# Mutating a minibinder against a polyketide cyclase/dehydrase and lipid transport protein from Spongiibacteraceae

Target sequence: MIIATFIDNGWTRKMVNVHLARDFDIAADKVWALLEDFGNISWAPGIDKTEVIGEGVGMTRRLHIAGMEPIDEVLTAMDKSAMTFSYNIPRGIPMPVTDYSANAKVTPLGEGRCHVDWYGRAEPVGISEKELGAMLTGTYEMLLQWIHDHLTAA

Starting binder sequence: MSEKKIKQIKRAIKIMKRIIRAVIEDVEEEEEEEDEEDEEDEEKKEEIIRRILKVAKFLLYMIPIFFSLL

The two are predicted to dock like this:
Amino acid sequence: MIIATFIDNGWTRKMVNVHLARDFDIAADKVWALLEDFGNISWAPGIDKTEVIGEGVGMTRRLHIAGMEPIDEVLTAMDKSAMTFSYNIPRGIPMPVTDYSANAKVTPLGEGRCHVDWYGRAEPVGISEKELGAMLTGTYEMLLQWIHDHLTAA
Amino acid sequence: MSEKKIKQIKRAIKIMKRIIRAVIEDVEEEEEEEDEEDEEDEEKKEEIIRRILKVAKFLLYMIPIFFSLL
Repeated sequence: MIIATFIDNGWTRKMVNVHLARDFDIAADKVWALLEDFGNISWAPGIDKTEVIGEGVGMTRRLHIAGMEPIDEVLTAMDKSAMTFSYNIPRGIPMPVTDYSANAKVTPLGEGRCHVDWYGRAEPVGISEKELGAMLTGTYEMLLQWIHDHLTAA
Repeated sequence: MSEKKIKQIKRAIKIMKRIIRAVIEDVEEEEEEEDEEDEEDEEKKEEIIRRILKVAKFLLYMIPIFFSLL
């Protein structure tokens, strides 16, 4: 089940907040093992080359996609015991936004199942809040499906 | 093409259609406001066009990412 929620957090801010959640018939530790390896983005198809800069919090995964400027995703927080991490995209985001950041959490449901939450937020630039909400929702629906498909392949 | 890849393509198309619908709904809502005698219609029309182009650019960028399974 995928759930999307928009949260407006300020009297002068235009931030759009999106939340998607999905249950997986996949053990939490398998999903987390994939996500905690921030430099390994192989579960997301369509990336021609990835450069990994640094280690741990502050590290960058630089994504090269044909016809696009590189996308820099920076790990800003990770709590391995809570199975959470956060990142932002200071350069190259292919959406008309500023101040994008996101975080995700994996929660065990027992018996080889887990619940994944993905949160994102950004300020729209020249588009409506509804339009950005649809873009973020669509992006997170796809990435959650990619994670699922990667872990269930073979 | 595998059945799994076909499902992924259909999902990507569904998502892109939802994004396009958000734009259409905003345009329709803004056209109704212009019909209420706003003498600055040309400036608002240009803003609407610019917004449509930004969304279109995003959708064009997402094609290689969403459809990378091809």

All structures and binding effects described here were computed rather than measured, so however plausible, they remain predictions.

## Candidate 1

The R18->S + F66->L + L69->V variant was built from the starting binder, the first parent, and was predicted to be the weaker of the two. In the binder's first helix, serine could not replace the salt bridge from R18 to target E141. In its second helix, L66 still met target M142 but lost the phenylalanine's contact with target W146, while V69 stayed against target P45. Either loss could have mattered.

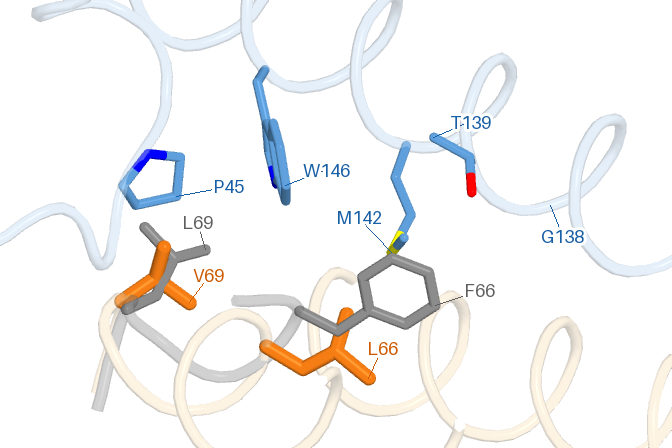
F66->L + L69->V near target P45, M142 and W146, with old side chains in gray, new ones in orange and target residues in blue. Each close-up shows one of several predicted models, with close polar atoms joined by dashes; only those that persist from model to model count as bonds in the text.

## Candidate 2

With R18->F + R51->T applied, predicted binding was sharply reduced. Both binder arginines had formed salt bridges, R18 with target E141 and R51, in the second helix, with target E131. R51 had also rested against target I127. No reliable complex emerged, so the new contacts were unknown, but neither replacement could supply a positive charge.

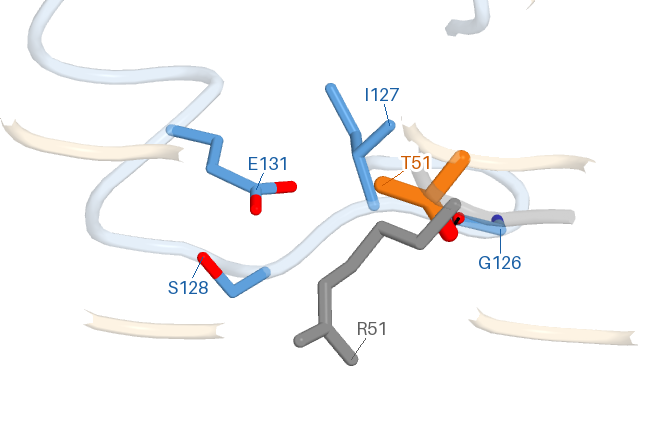
R51->T beside target I127 and E131.

## Candidate 3

With K54->W + F58->Y, the binder was expected to hold the target far less avidly. In the parent's second helix, K54 lay along target loop residues P96, G126 and I127, and F58 sat against target M95 and M135. The variant could not be placed with confidence. A bulky indole may have crowded the loops, or the tyrosine hydroxyl may have suited the methionines poorly.

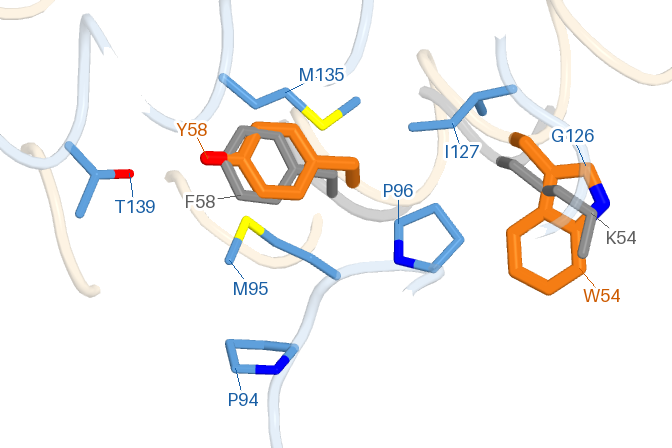
K54->W + F58->Y among target M95, P96, I127 and M135.

## Candidate 4

When evaluated, R18->G + S68->A bound more weakly than the parent in the model. The salt bridge to target E141 disappeared again, and glycine also tends to destabilize helices. Near the binder's C-terminus, A68 still touched target P45 but lacked the hydroxyl with which serine had hydrogen-bonded to the backbone of target G46.

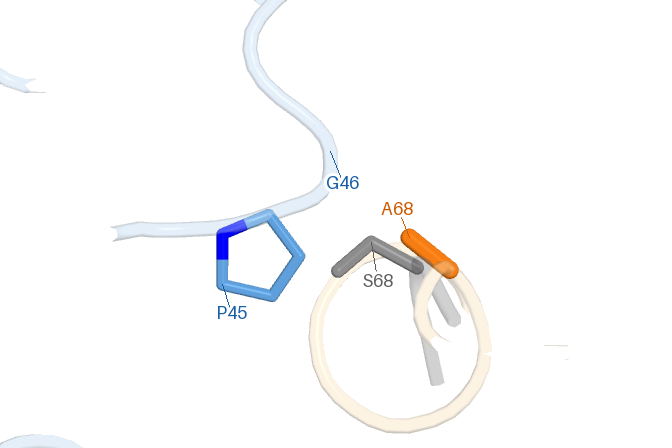
S68->A beside target P45 and G46.

## Candidate 5

Checked in silico, R11->L + A22->V looked like a large upgrade and became the parent. Both first-helix positions kept their target partners: M142 and Q145 for L11, and K130 and E131 for V22. Leucine plausibly suited the methionine better than a charged arginine, and valine offered more packing surface than alanine.

Elsewhere, binder K4 gained hydrogen bonds to target T152 and the backbone of D149, and binder Q8 settled against target W146. Binder E25 lost its salt bridge to target K130 in this model.

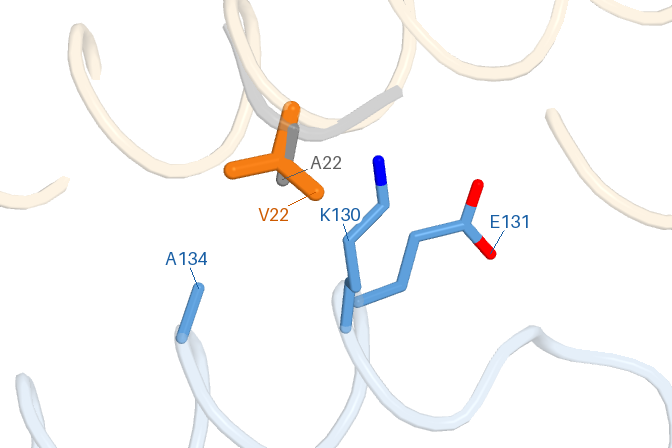
A22->V beside target K130, E131 and A134.

## Candidate 6

Built from the new parent, V22->W + K54->M + Y61->K was predicted to be much the weaker binder. W22 left target K130 and E131 for A134, suggesting that it was too large for the valine's place. M54 preserved the loop packing but lost a hydrogen bond to the backbone of target V125. In the second helix, K61 kept the tyrosine's contact with target P94 but not with M68.

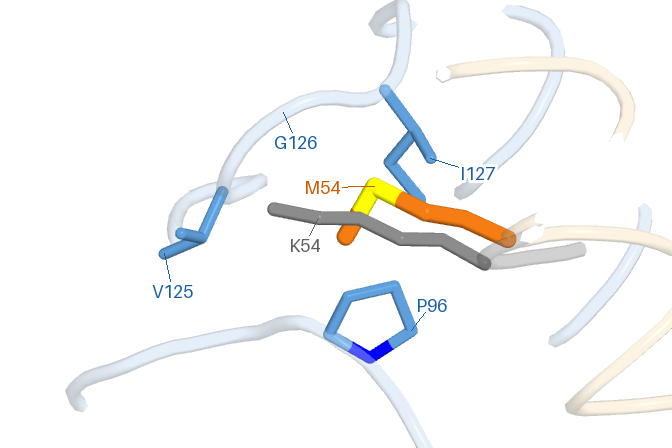
K54->M against target P96, V125, G126 and I127.

## Candidate 7

With I15->T + F66->M applied, modelled binding was reduced. In the binder's first helix, I15 had covered target G138, E141 and M142, whereas the smaller, polar threonine reached only G138. M66 made no lasting contact where phenylalanine had met target M142 and W146. Binder M62 moved onto target M142, but this apparently did not compensate.

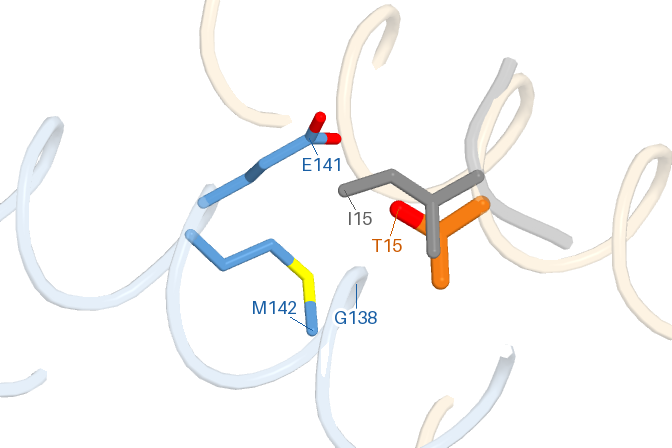
I15->T facing target G138, E141 and M142.

## Candidate 8

With Y61->W + P64->A + F67->K, the binder was predicted to grip the target more avidly, and all three second-helix mutations were carried forward. W61 kept target M68 and P94 as partners while offering a broader ring. A64 only grazed the target, and position 67 had no stable contact before or after.

Replacing proline may have regularized the helix, and lysine probably suited an outward-facing site. Binder M62 shifted from target P94 to M142, and binder I65 gained target P45. The contribution of each mutation was unresolved.

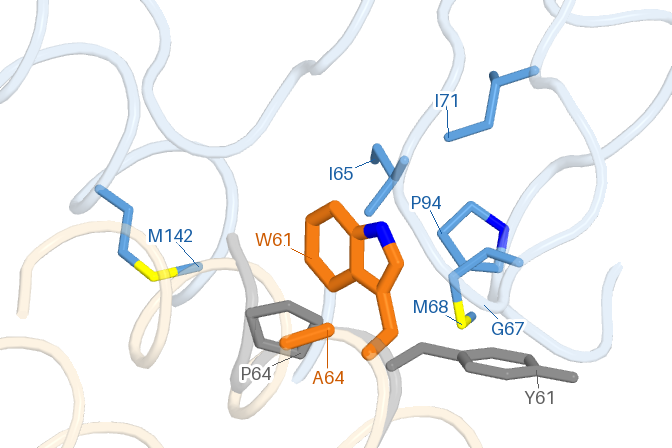
Y61->W + P64->A near target I65, M68 and P94.

## Candidate 9

On evaluation, V55->I + F58->P gave far weaker predicted binding than the parent. I55 touched target M135 as valine had, and P58 retained target M95 and M135 while adding P94. Nearby, however, binder R51 no longer packed against target I127 and E131, and binder K54 left target P96. Losing the aromatic ring, along with proline's strain on a helix, may have unsettled this region.

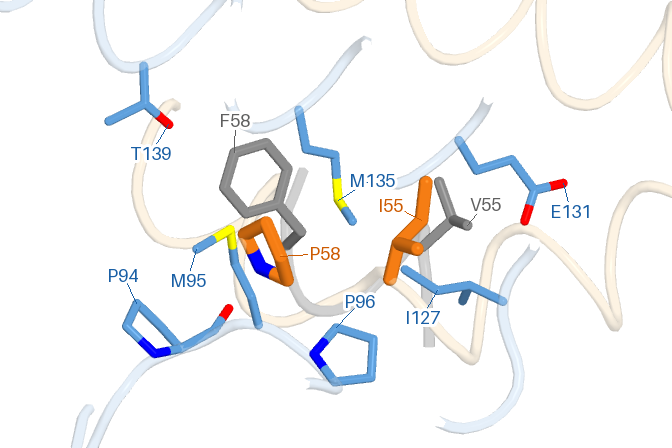
V55->I + F58->P near target P94, M95 and M135.

## Candidate 10

In silico, M62->Y + S68->Q looked like a downgrade. Binder M62 had nestled against target M142, but the stiffer tyrosine merely brushed it and G138. Q68 traded the hydrogen bond to the backbone of target G46 for one to target D48, and binder I65 lost target P45. Both larger side chains may have fitted less well, despite new contacts from binder W61 to target I65 and I71.

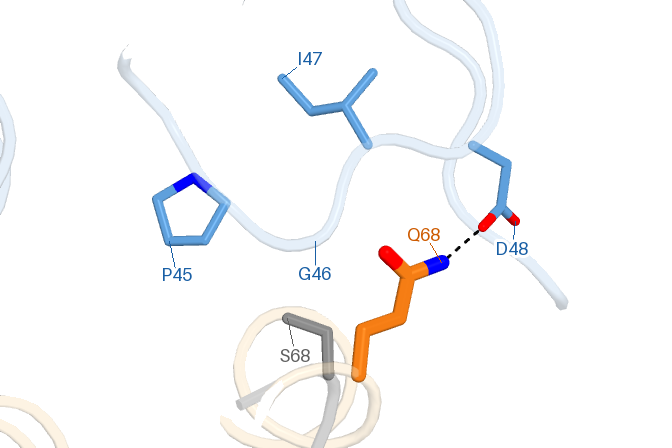
Target P45, G46 and D48 around S68->Q.

## Candidate 11

The K7->Y + F58->I variant was computed to bind far more weakly than the parent. In the first helix, Y7 packed against target Q145, which lysine had scarcely reached. I58 retained target M95 and M135 and made a backbone hydrogen bond with target P94. Yet binder K4 lost its bond to target D149, and binder R51 again lost its packing on target I127 and E131. That recurrence suggested that F58 helped seat the second helix.

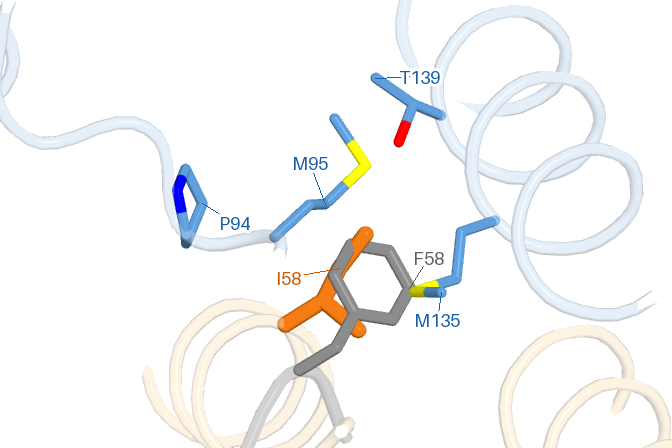
F58->I among target P94, M95 and M135.

## Candidate 12

With V27->I + K54->L + M62->L applied, predicted binding was roughly maintained, and the parent was kept. Binder position 27 remained off the interface. L54 lay on target P96, G126 and I127 just as lysine had, and L62 replaced methionine against target M142. Both sites seemed to accept a moderately sized aliphatic chain.

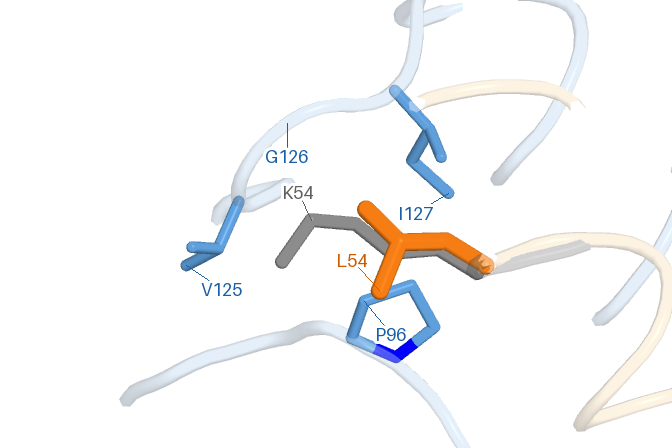
K54->L along target P96, G126 and I127.

## Candidate 13

With R51->K + M62->L + L69->R, the binder was expected to hold the target much as before, and the parent was unchanged. K51 gave up target G126 but conserved the salt bridge to E131 and the packing on I127. L62 again met target M142. R69 touched target P45 as leucine had, suggesting a permissive site at the end of the helix.

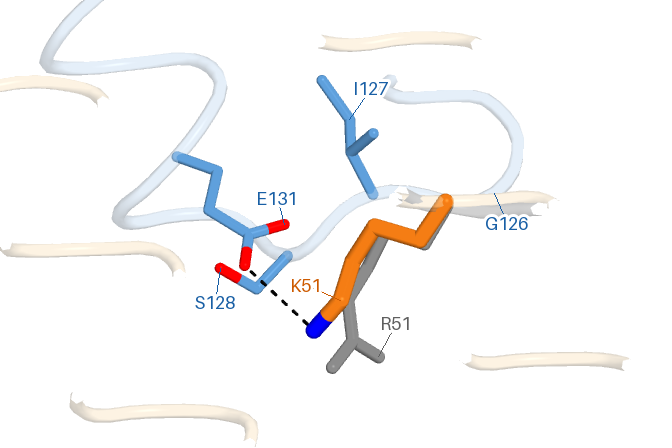
R51->K near target G126, I127 and E131.

## Candidate 14

Evaluated in the model, L11->Y + V22->Y bound much more weakly than the parent. Y11 abandoned target M142 and Q145 to hydrogen-bond with E141, while Y22 kept target K130 but exchanged E131 for A134. Binder K4 lost its bond to target D149, and binder Q8 left target W146. The rings probably disturbed the seating of the first helix.

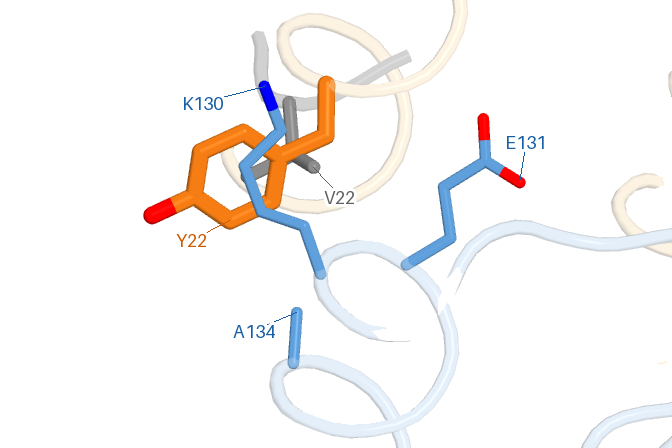
V22->Y facing target K130, E131 and A134.

## Candidate 15

Checked computationally, R51->K + L60->K looked like an upgrade and became the parent. K51 again preserved the salt bridge to target E131. In the second helix, L60 had made no steady contact, whereas K60 hydrogen-bonded to the backbone of target loop residue G67. Binder W61 also reached target M142. Because R51->K had appeared in the neutral candidate 13, K60 was the likelier source of the gain, although it was never tested alone.

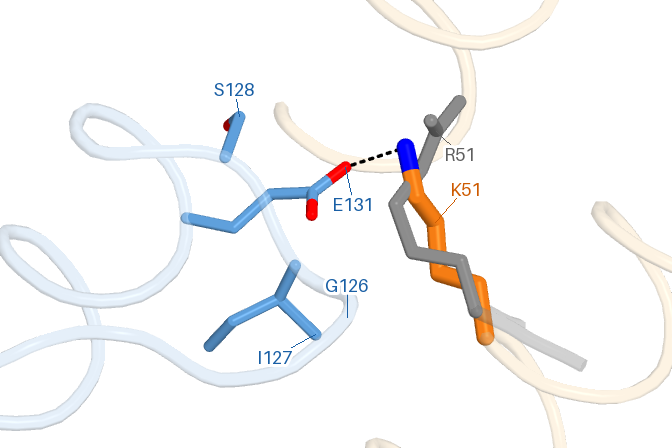
Target I127 and E131 beside R51->K.

## Candidate 16

Built from this parent, I19->V + D35->K + K54->L was predicted to be neither stronger nor weaker and was not retained. In the first helix, V19 still reached target A134 and M135. Position 35, in the binder's loop, stayed clear of the target despite its reversed charge. L54 kept target P96 and G126 but lost V125, again suggesting that the lysine's charge was dispensable.

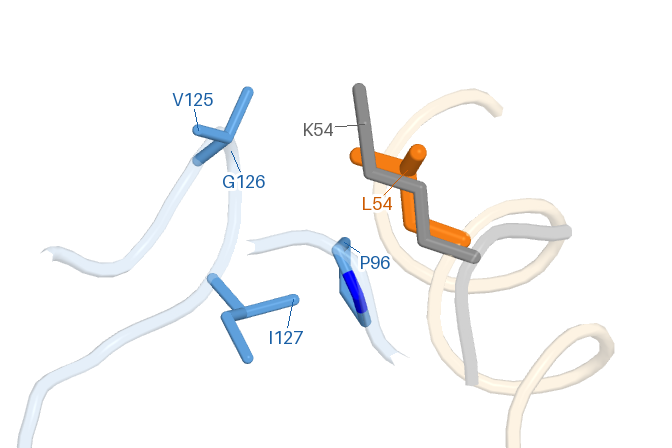
K54->L near target P96, V125 and G126.

## Candidate 17

With K4->M + K7->R + K57->R applied, computed binding stayed about level, so the parent stood. Near the binder's N-terminus, M4 gave up the hydrogen bonds to target T152 and packed against target D149 and A153. R7 gained a salt bridge to target D149, perhaps offsetting that loss. In the second helix, R57 only skimmed the target loops, much like lysine.

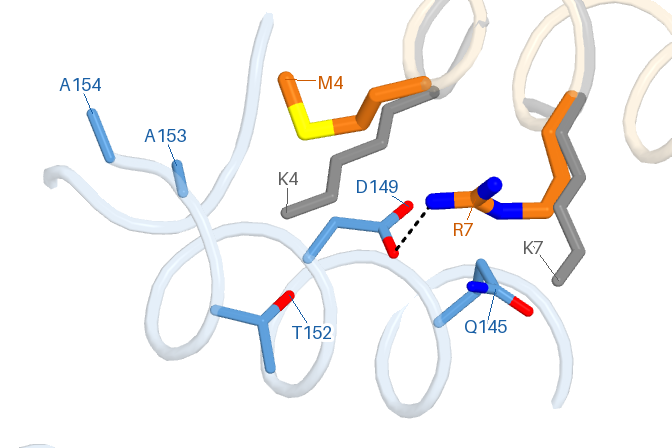
K4->M + K7->R near target Q145, D149, T152 and A153.

## Candidate 18

With V55->N + K57->R, the binder was predicted to bind less avidly. N55 stayed against target M135 and hydrogen-bonded to target E131, while R57 bonded to the backbone of target G92 and I93. However, binder D26 and K51 lost their packing on target E131, and K51 also left I127. Since K57->R had been tolerated in candidate 17, the polar amide beside a methionine was the more probable cause.

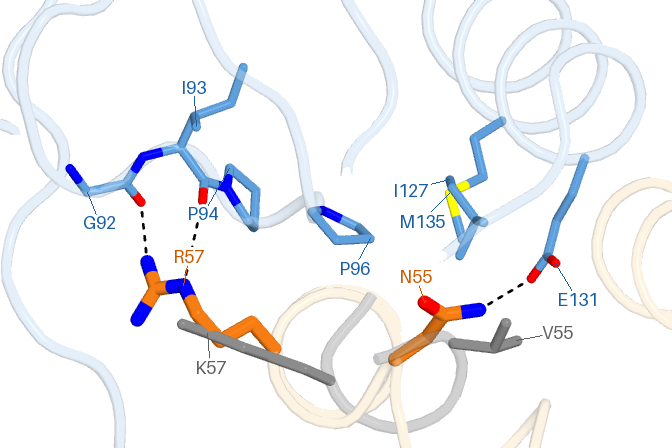
V55->N + K57->R near target G92, I93, E131 and M135.

## Candidate 19

When evaluated, L11->H + R18->H + E25->T bound far more weakly than the parent in the model. H11 kept target M142 but shifted from Q145 to E141. The short, largely uncharged H18 and T25 lost the parent's salt bridges to target E141 and K130, respectively. Binder Q8 also left target W146, as it had with tyrosine at position 11.

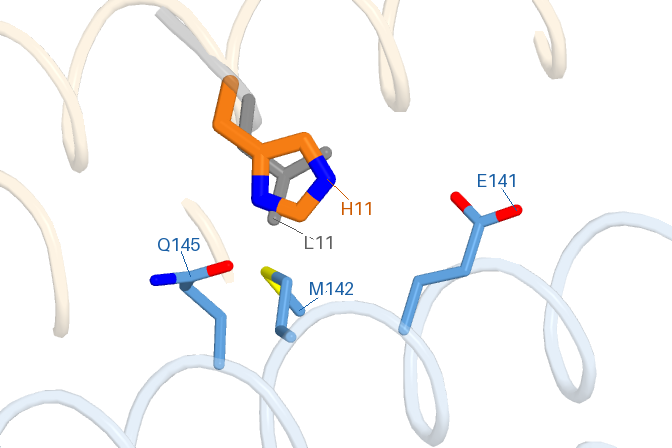
L11->H beside target E141, M142 and Q145.

## The final design and the target's preferences

Candidate 15 was the best design overall, with a confidently modelled interface and much stronger predicted binding than the starting binder. It carried R11->L + A22->V + R51->K + L60->K + Y61->W + P64->A + F67->K.

Final binder sequence: MSEKKIKQIKLAIKIMKRIIRVVIEDVEEEEEEEDEEDEEDEEKKEEIIRKILKVAKFLKWMIAIFKSLL

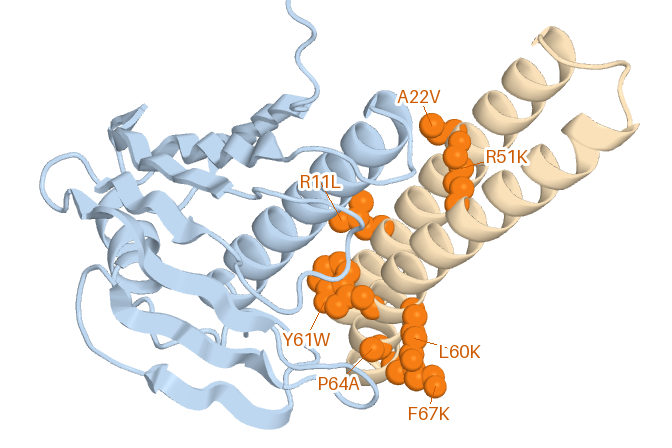
The final complex, with the target in pale blue, the binder in pale orange and side chains that differ from the start as orange spheres.

Most mutations were tested in groups, so preferences at single positions were inferences. The predictions favored compact hydrophobic side chains along the target's helical face: binder L11, I15 and methionine or leucine at 62 around target M142, isoleucine or valine at 19 and V55 against target M135, and V22 against target K130 and E131. Aromatic rings were favored at binder F58, between target M95 and M135, and W61, against target M68 and P94.

Around this core, the predictions favored arginine at binder position 18 for target E141, a positive charge at 51 for target E131, and K60 and S68 for the target's loop backbone. Position 54 accepted lysine or leucine.

Changes to avoid, by the same predictions, were rings at binder positions 11, 22 and 62, polar residues at 15 and 55, and loss of F58, F66 or the R18 salt bridge. New hydrogen bonds were no guarantee of better predicted binding when the surrounding packing was lost.